# Reshaping a nanobody's interface with a Neisseria adhesin

A tyrosine on a helix of the target, an adhesin from Neisseria, is surrounded by aromatic and charged side chains of the starting nanobody. The site extends from this helix into the neighboring loops.

Target sequence: MIAACATHIPASGFYADESYAKRSEGYDWVGIDIAQIDREHYRVTVNSRSDTNRPTCSGNFTARVVGRDTLQVDSEQGPFQLVFGKDSLTIDSEEDDRILYYFCRGGASLIGEYHKFR

Starting nanobody: QVQLVESGGGLVRTGGSLRLSCAASGSTDDILFYKWYRQAPGLQREWIATIRVKGGPYYASSVEGRFTGSRENEETVYLYLNNLEPEDTAVYYCEVFILSSQEEYWGQGTQVTVSS

Predicted complex (target, then binder):
């Protein structure tokens, strides 16, 4: 049960890993775009820089609100979660976080913390 | 590499059942999951089931309750197709994901035809 006045998920945003700040230096990075579709659903888009080679991450998901600060993606590989903080989000999976390697190459995964840039 | 071979397809009447199998060979260490897809003529490939090493099977809503996936061992998985309908007619494909290399492999497919 989600209280209507208690959600802390922005209607839109861009979050990225620590390497994003150094993208002009050629660092490989992963970014997460969110955009609200309706009261209970978000579009989640995974972007990465892949102009040199591996690793790359990609994905385009419909996520659903499952808590005041939590989105869940019911992917074909199993469910995973985006948990929002004040200026961050964290991606992990309660059941099996190894599924988060499926969306990336070169030893990368979606697991971890992303900081808000927009 | 990894090679996948699907088998068990065939012609059945509406209401019938089939068991599909997917056998993996080669560098099969560190399998994370197998997936089943199907593709009917003129349609896009449709995901229907994932058989996870951890967490159990996971199904698309279109087949839940009628199809059951299982894993016999590290290299062999099954898909049980029950109460088949003509709309289930398709080529059924198996995919495997190898975690250590982050590589996926596909089989050639097996034809399932359901007659009225």
């Amino acid at each position: 049960m989600i209280a209507a006045c208690a959600t802390h998920i922005p209607a839109s945003g861009f979050y990225a890993d620590e390497s994003y700040a150094k993208r002009s230096e050629g660092y490989d990075w992963v970014g997460i775009d969110i955009a609200q579709i309706d009261r209970e659903h978000y579009r989640v888009t995974v972007n990465s820089r892949s102009d040199t080679n591996r690793p790359t991450c990609s994905g385009n998901f419909t996520a659903r609100v499952v808590g005041r600060d939590t989105l869940q993606v019911d992917s074909e590989q199993g469910p995973f979660q985006l948990v929002f903080g004040k200026d961050s989000l964290t991606i992990d999976s309660e059941e099996d976080d190894r599924i988060l390697y499926y969306f990336c190459r070169g030893g990368a995964s979606l697991i971890g913390e992303y900081h808000k840039f927009r | 590499q990894v090679q996948l071979v699907e088998s068990g397809g065939g012609l059945v009447r509406t209401g019938g059942s089939l068991r599909l199998s997917c056998a993996a060979s080669g560098s099969t260490d560190d399998i994370l999951f197998y997936k089943w897809y199907r593709q009917a003529p003129g349609l896009q490939r449709e995901w229907i089931a994932t058989i996870r090493v951890k967490g159990g099977p996971y199904y698309a809503s279109s087949v839940e309750g009628r199809f059951t996936g299982s894993r016999e061992n590290e290299e062999t998985v099954y898909l049980y197709l029950n109460n088949l309908e003509p709309e289930d007619t398709a080529v059924y494909y198996c995919e495997v994901f190898i975690l250590s290399s982050q590589e996926e492999y596909w089989g050639q497919g097996t034809q399932v035809t359901v007659s009225s």

All structures and binding effects here are computed predictions, and none has been measured. Numbering is sequential along each chain, with no antibody scheme applied. Each mutant is made from and compared with the working design, meaning the best so far.

## 1. Tyr58→Ser

After Tyr58→Ser, the binder is predicted to bind far more loosely. In CDR2, the binder's Tyr58 lies against target Gly78, whose lack of a side chain lets a ring approach the backbone. Serine is probably too small to cover that surface, and the mutant cannot be placed reliably on the target.

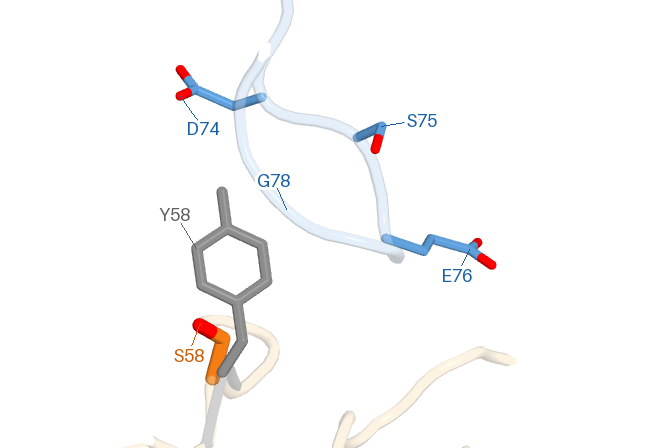
Tyr58→Ser overlaid on the earlier pose, with the old side chain gray, the new one orange and target residues, including Glu76 and Gly78, blue. The close-ups each come from a single predicted structure, whose polar contacts are dashed; the text follows the consensus of the predictions, so the two can differ.

## 2. Phe97→Trp and Gln102→Asp

Modeling suggests that Phe97→Trp with Gln102→Asp, both in CDR3, costs much affinity. Tryptophan keeps the contact with target Tyr102 and adds Tyr101. The binder's Gln102 hydrogen-bonds to the target backbone at Tyr101, Cys104, Gly106, Gly107 and Ala108, whereas aspartate only grazes Cys104 and Arg105. Being shorter and unable to donate hydrogen bonds, aspartate is the likelier cause.

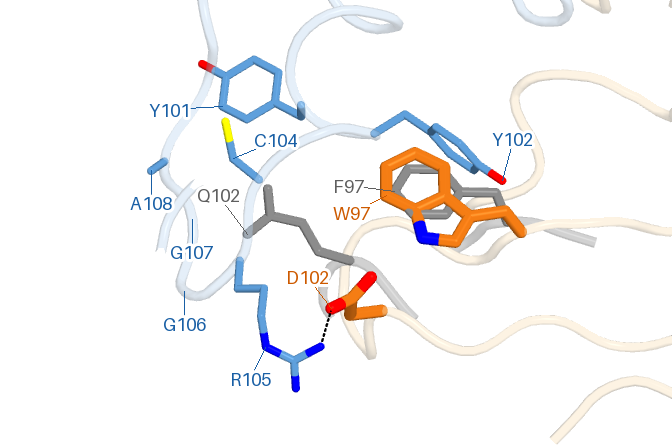
Phe97→Trp and Gln102→Asp beside target Tyr101, Tyr102 and the Cys104–Ala108 loop.

## 3. Arg52→Tyr and Phe97→Leu

The mutant with Arg52→Tyr and Phe97→Leu looks like a far worse binder in the model. In the working design, Arg52 of CDR2 forms a salt bridge with target Glu95, and Phe97 meets target Tyr102. The charge and that ring go together, and with no trustworthy bound structure their effects cannot be separated.

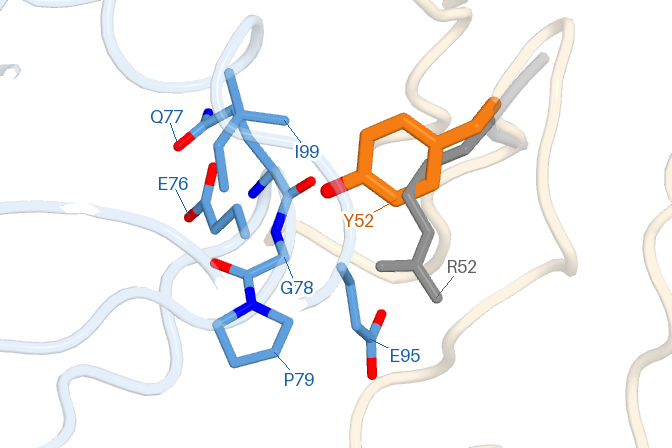
Arg52→Tyr overlaid on the earlier pose, near target Gln77 and Glu95.

## 4. Leu32→Ile and Thr50→Leu

The pair Leu32→Ile and Thr50→Leu is classified, by prediction, as strongly affinity-reducing. Leu32 of CDR1 rests against target Arg98, while Thr50 of CDR2 hydrogen-bonds to the backbone of target Glu76. Leucine has no hydroxyl for that bond, which may help explain why the mutant finds no clear position.

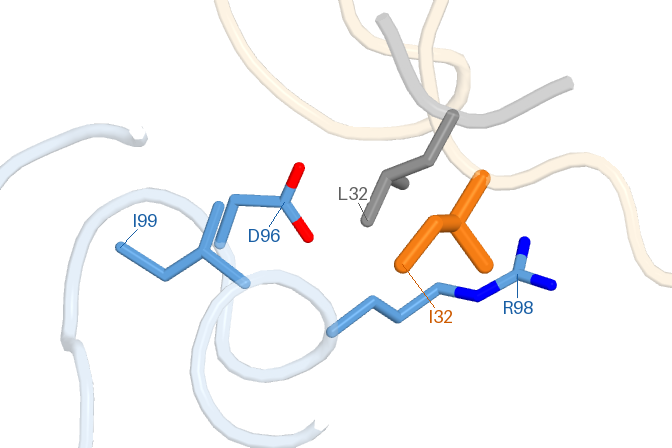
Leu32→Ile near target Asp96, Arg98 and Ile99.

## 5. Lys35→Leu and Tyr58→Arg

Lys35→Leu with Tyr58→Arg is computed to be very unfavorable for binding. Lys35 of CDR1 makes a salt bridge to target Glu76 and a hydrogen bond to target Tyr102, neither of which leucine can supply. Arginine also replaces the ring over target Gly78. The mutant's placement is uncertain, and either loss could matter.

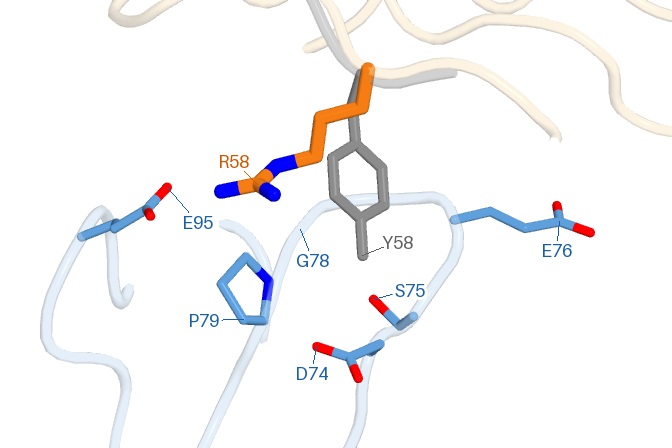
Tyr58→Arg overlaid on the earlier pose, near target Glu76, Gly78 and Pro79.

## 6. Tyr58→Arg and Gln102→Met

After Tyr58→Arg and Gln102→Met, the binder is expected to hold far more loosely, and no dependable complex emerges. Methionine is about as long as glutamine but lacks the amide that bonds to the target backbone. The ring against target Gly78 is also missing again.

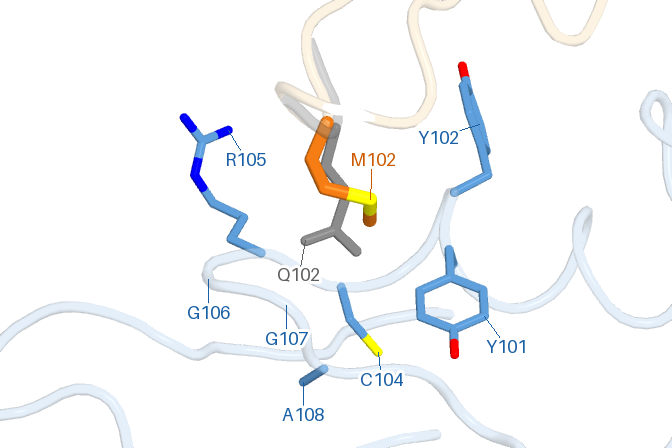
Gln102→Met overlaid on the earlier pose, beside target Tyr101 and the Cys104–Ala108 loop.

## 7. Phe33→Leu and Leu99→Ile

Modeling suggests that, upon Phe33→Leu and Leu99→Ile, affinity falls sharply. Phe33 of CDR1 contacts target Gln77 and Tyr102, and Leu99 of CDR3 contacts target Arg98 and Tyr101. Both replacements are hydrophobic, yet the mutant has no reliable fit, so shape probably matters at one or both positions.

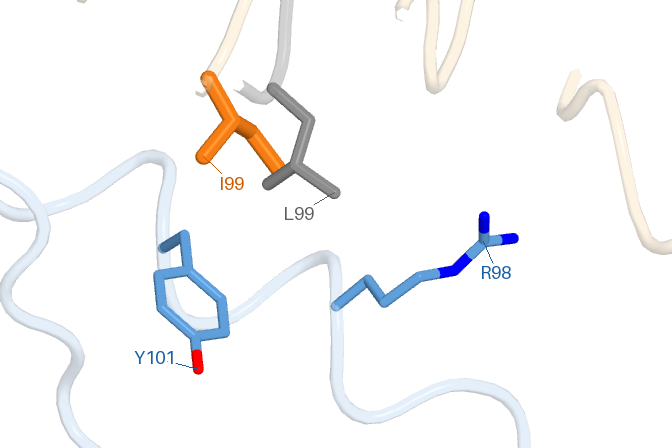
Leu99→Ile beside target Arg98 and Tyr101.

## 8. Leu32→Gln and Leu99→Asp

The mutant carrying Leu32→Gln and Leu99→Asp looks like a much weaker binder in prediction, with an unresolved position. Both leucines lean on target Arg98. A polar or acidic partner might seem to suit an arginine, but this one may be better served by nonpolar contact along its side chain.

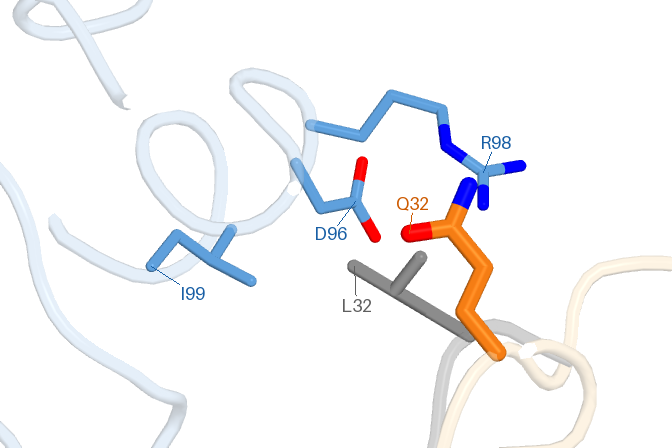
Leu32→Gln overlaid on the earlier pose, near target Asp96, Arg98 and Ile99.

## 9. Leu99→Phe

Leu99→Phe is predicted to be favorable for binding. Phenylalanine keeps the contacts with target Arg98 and Tyr101, plausibly offering them a broader surface, and the binder's Glu95 now also presses against target Tyr102. This mutant replaces the starting nanobody as the working design.

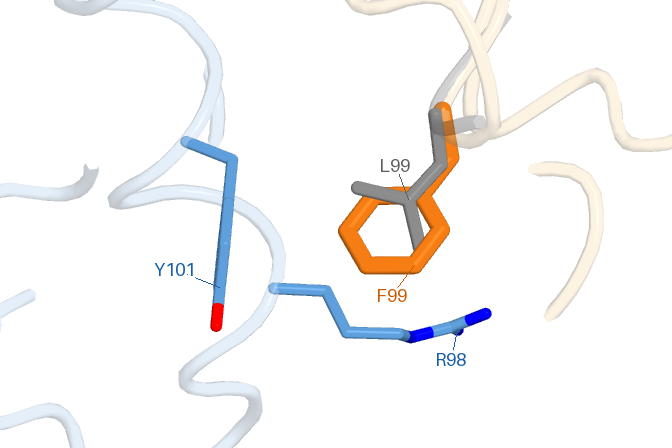
Leu99→Phe beside target Arg98 and Tyr101.

## 10. Leu32→Trp

For Leu32→Trp, the computed classification is affinity-reducing. Tryptophan retains leucine's contacts with target Arg98 and Ile99, reaches Gln77 and Tyr102, and hydrogen-bonds to Asp96. The binder's Asp30 also gains a salt bridge to target Arg98. However, the binder's Lys35 and Glu95 lose their hydrogen bonds to target Tyr102, so the bulky ring may disturb more than it adds. Leu32 stays.

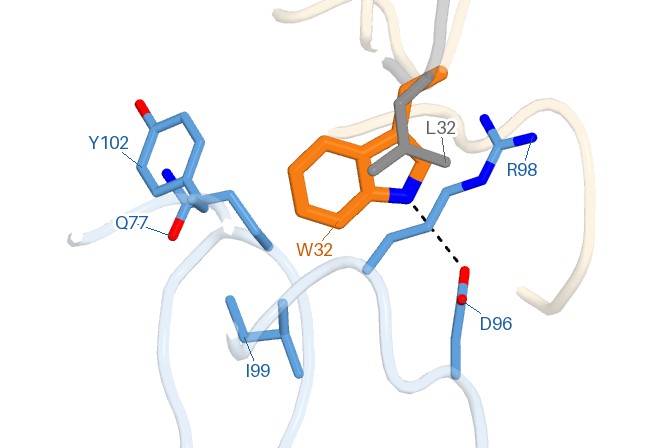
Leu32→Trp among target Gln77, Asp96, Arg98, Ile99 and Tyr102.

## 11. Glu95→Val and Phe99→Leu

After Glu95→Val and Phe99→Leu in CDR3, the binder is predicted to bind more tightly. Valine gives up glutamate's hydrogen bond to target Tyr102 and makes no lasting target contact, while the binder's Glu104 settles against that tyrosine. Leu99 still meets target Arg98 and Tyr101.

Because position 99 has reverted, Val95 is the only difference from the start and earns the credit. The contacts do not clearly explain why, though removing a partly buried charge may help. This becomes the working design.

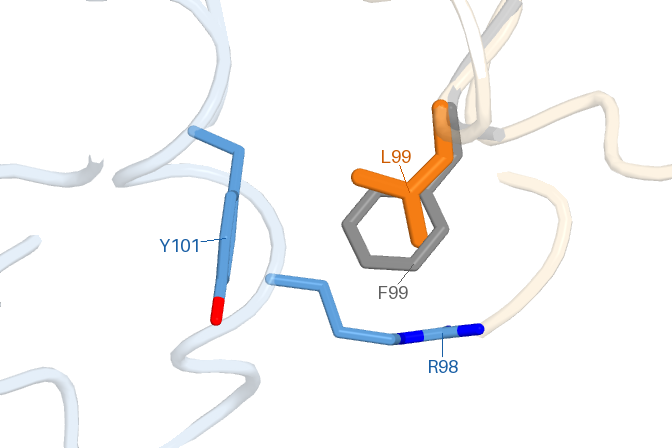
Phe99→Leu beside target Arg98 and Tyr101.

## 12. Phe97→Trp

Modeling suggests that, upon Phe97→Trp, the binder retains about the same affinity. The larger ring reaches target Tyr101 as well as Tyr102, and the binder's Tyr58 trades contact with target Glu76 for Pro79 and Glu95. This tolerance points to Gln102→Asp as the problem in mutant 2, although the background differs. Phe97 is kept.

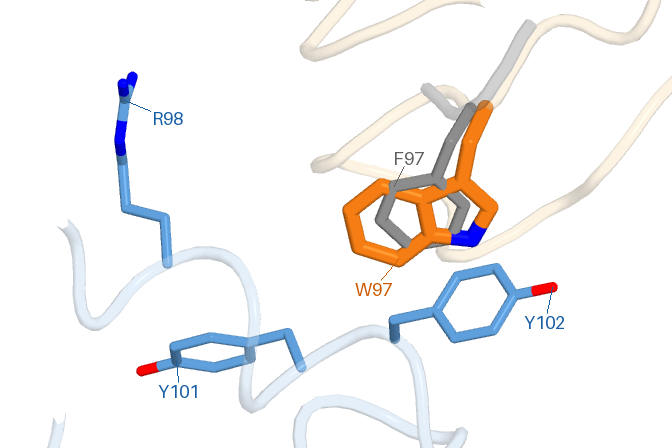
Phe97→Trp near target Arg98, Tyr101 and Tyr102.

## 13. Gln102→Pro

The Gln102→Pro mutant looks like a far worse binder when modeled. Glutamine's hydrogen bonds to the target backbone vanish, along with its contacts against Tyr101, Arg105 and Gly107, and proline forms nothing stable in their place. The missing amide is the probable cause, though proline may also distort CDR3.

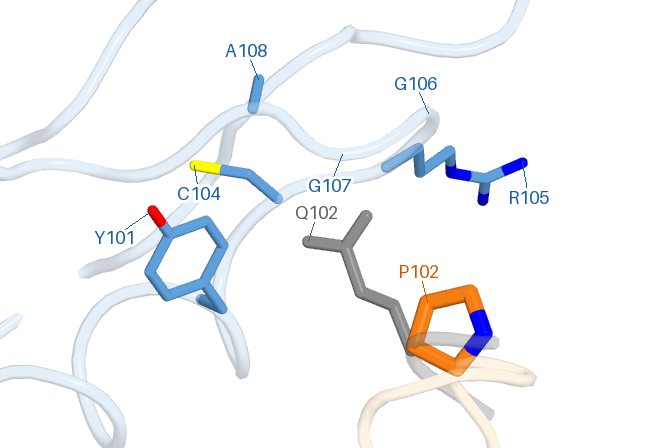
Gln102→Pro beside target Tyr101 and the Cys104–Ala108 loop.

## 14. Arg52→Met and Glu104→Ser

The pair Arg52→Met and Glu104→Ser is classified as affinity-enhancing in the model. Methionine exchanges the salt bridge to target Glu95 for contact with target Gln77, which also gains a hydrogen bond from the binder's Lys35 and contact with Thr50. In CDR3, serine only brushes target Tyr102, to which glutamate had hydrogen-bonded.

A closer fit around Gln77 may outweigh the lost polar bonds, but neither substitution is tested alone. Both enter the working design.

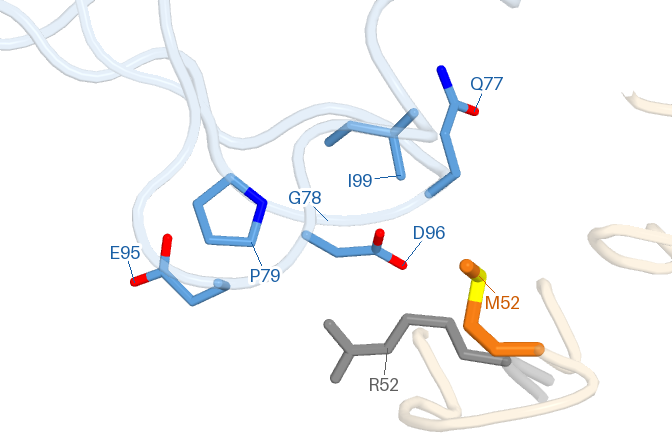
Arg52→Met near target Gln77, Pro79 and Glu95.

## 15. Phe97→Leu

Phe97→Leu is predicted to be highly unfavorable for binding. Without the ring that meets target Tyr102, the mutant takes up no convincing position. Since tryptophan is tolerated here, the position appears to need an aromatic face.

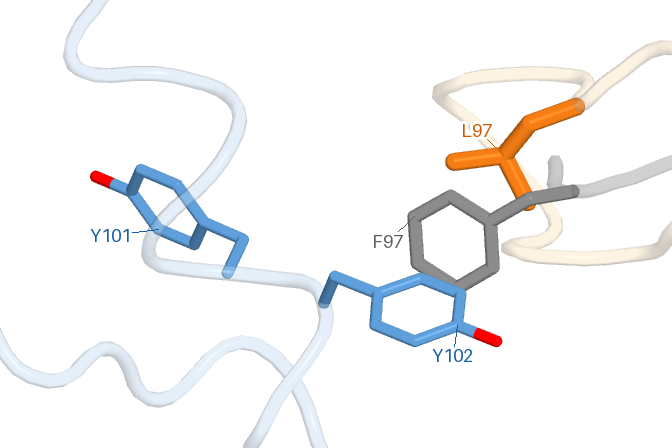
Phe97→Leu beside target Tyr101 and Tyr102.

## 16. Phe33→Gln and Phe97→Met

After Phe33→Gln and Phe97→Met, binding is expected to be far looser. Methionine still touches target Tyr102, but Gln33 loses that tyrosine and keeps only target Gln77. The binder's Lys35, Thr50 and Met52 all let go of Gln77, suggesting that one or both rings support the surrounding interface.

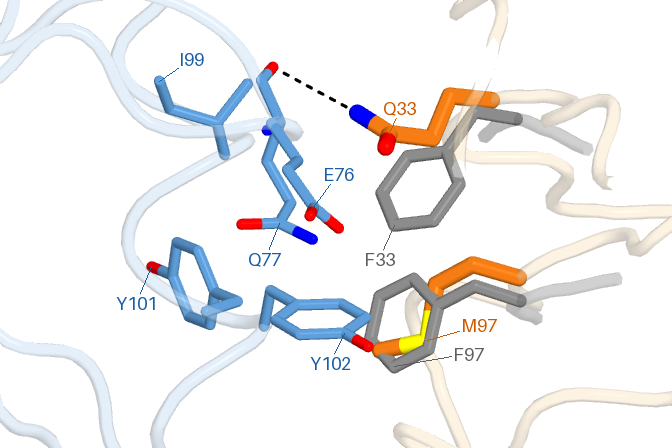
Phe33→Gln and Phe97→Met near target Gln77, Tyr101 and Tyr102.

## 17. Tyr58→Asp and Ser104→Asp

Modeling suggests that Tyr58→Asp with Ser104→Asp brings a large loss of affinity and leaves the binding geometry uncertain. The binder's Tyr58 spans target Gln77, Gly78 and Pro79. Aspartate probably cannot cover this stretch and may be repelled by nearby acidic residues. Asp104 also restores a charge where serine lightly meets target Tyr102.

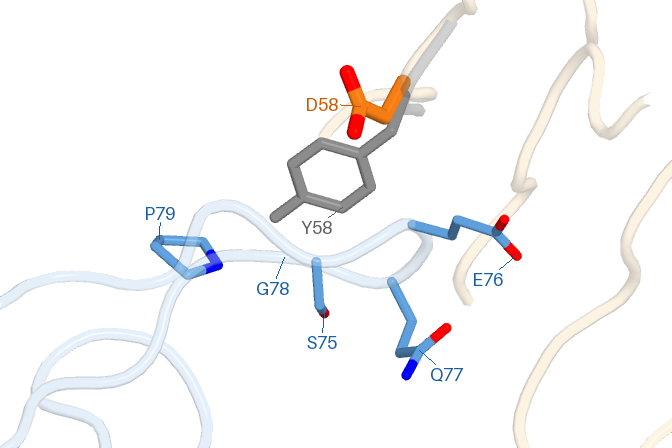
Tyr58→Asp overlaid on the earlier pose, beside target Glu76, Gln77, Gly78 and Pro79.

## 18. Phe97→Met and Leu99→Phe

The mutant with Phe97→Met and Leu99→Phe looks like a much poorer binder in prediction, with no well-defined complex. Phe99 suits target Arg98 and Tyr101 in mutant 9, so suspicion falls on losing the Phe97 ring beside target Tyr102.

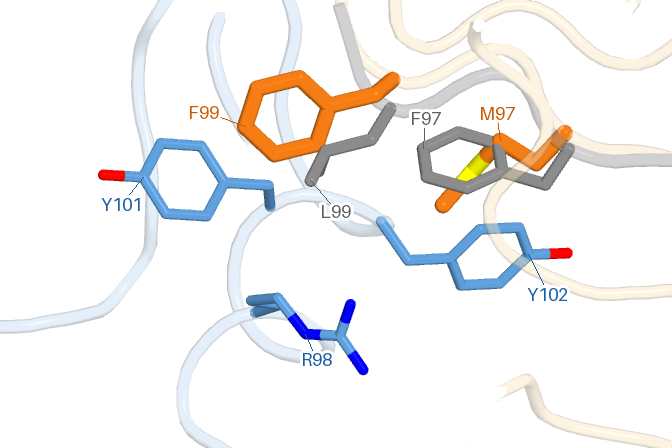
Phe97→Met and Leu99→Phe overlaid on the earlier pose, near target Arg98, Tyr101 and Tyr102.

## 19. Met52→Arg and Tyr58→Lys

Met52→Arg with Tyr58→Lys is computed to be strongly unfavorable for binding. Flexible, positively charged side chains replace those covering target Gln77 through Pro79, and the mutant cannot be positioned with confidence. Earlier working designs accommodate Arg52, which makes losing Tyr58 the likelier cause.

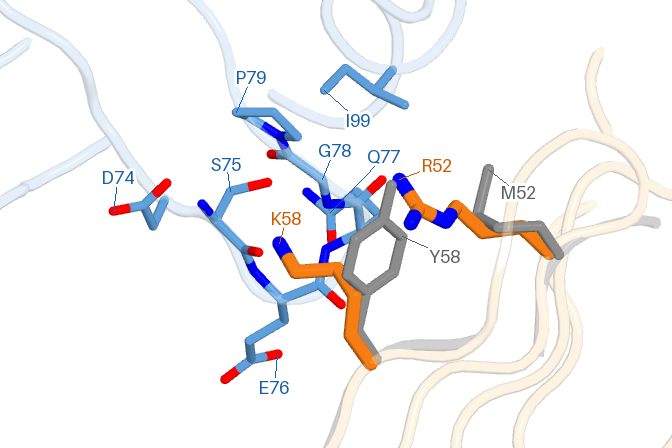
Met52→Arg and Tyr58→Lys overlaid on the earlier pose, near target Glu76, Gln77, Gly78 and Pro79.

## What this target wants from a binder

The best design overall is mutant 14, which differs from the start by Arg52→Met, Glu95→Val and Glu104→Ser. It is predicted to bind far better than the starting nanobody, and its interface is modeled with confidence.

Final nanobody: QVQLVESGGGLVRTGGSLRLSCAASGSTDDILFYKWYRQAPGLQREWIATIMVKGGPYYASSVEGRFTGSRENEETVYLYLNNLEPEDTAVYYCVVFILSSQESYWGQGTQVTVSS

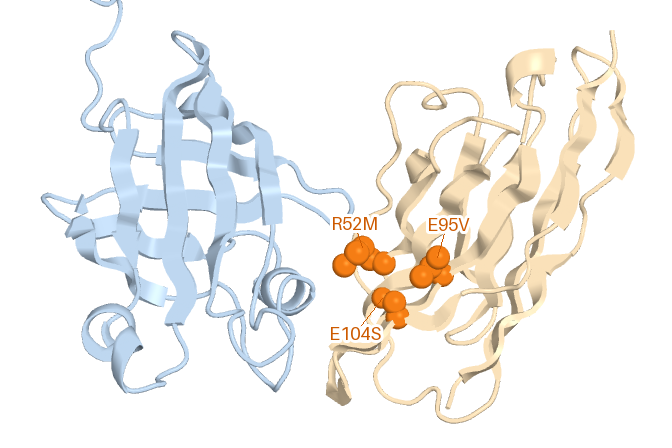
The final complex, with the target pale blue, the binder pale orange and side chains that differ from the start as orange spheres.

The predictions favor aromatic rings around target Tyr102, most clearly at binder position 97 and, on evidence from paired substitutions, at 33. They also favor Tyr58 across target Gln77 through Pro79, and the amide of Gln102 against the backbone of the target's Cys104–Ala108 loop. Target Arg98 appears to suit nonpolar partners, with leucine at binder position 32 and leucine or phenylalanine at 99.

Target Glu76 is held by the binder's Lys35 and Thr50, together with framework Tyr37 and Trp47, although none is tested alone. Elsewhere, the predictions prefer uncharged binder residues: Val95, and Met52 together with Ser104.

They disfavor replacing Tyr58 with a small or charged residue, removing the ring at 97 or the amide at 102, and crowding position 32 with tryptophan. Added contacts seem of little value when they come at the expense of the existing fit around target Tyr102.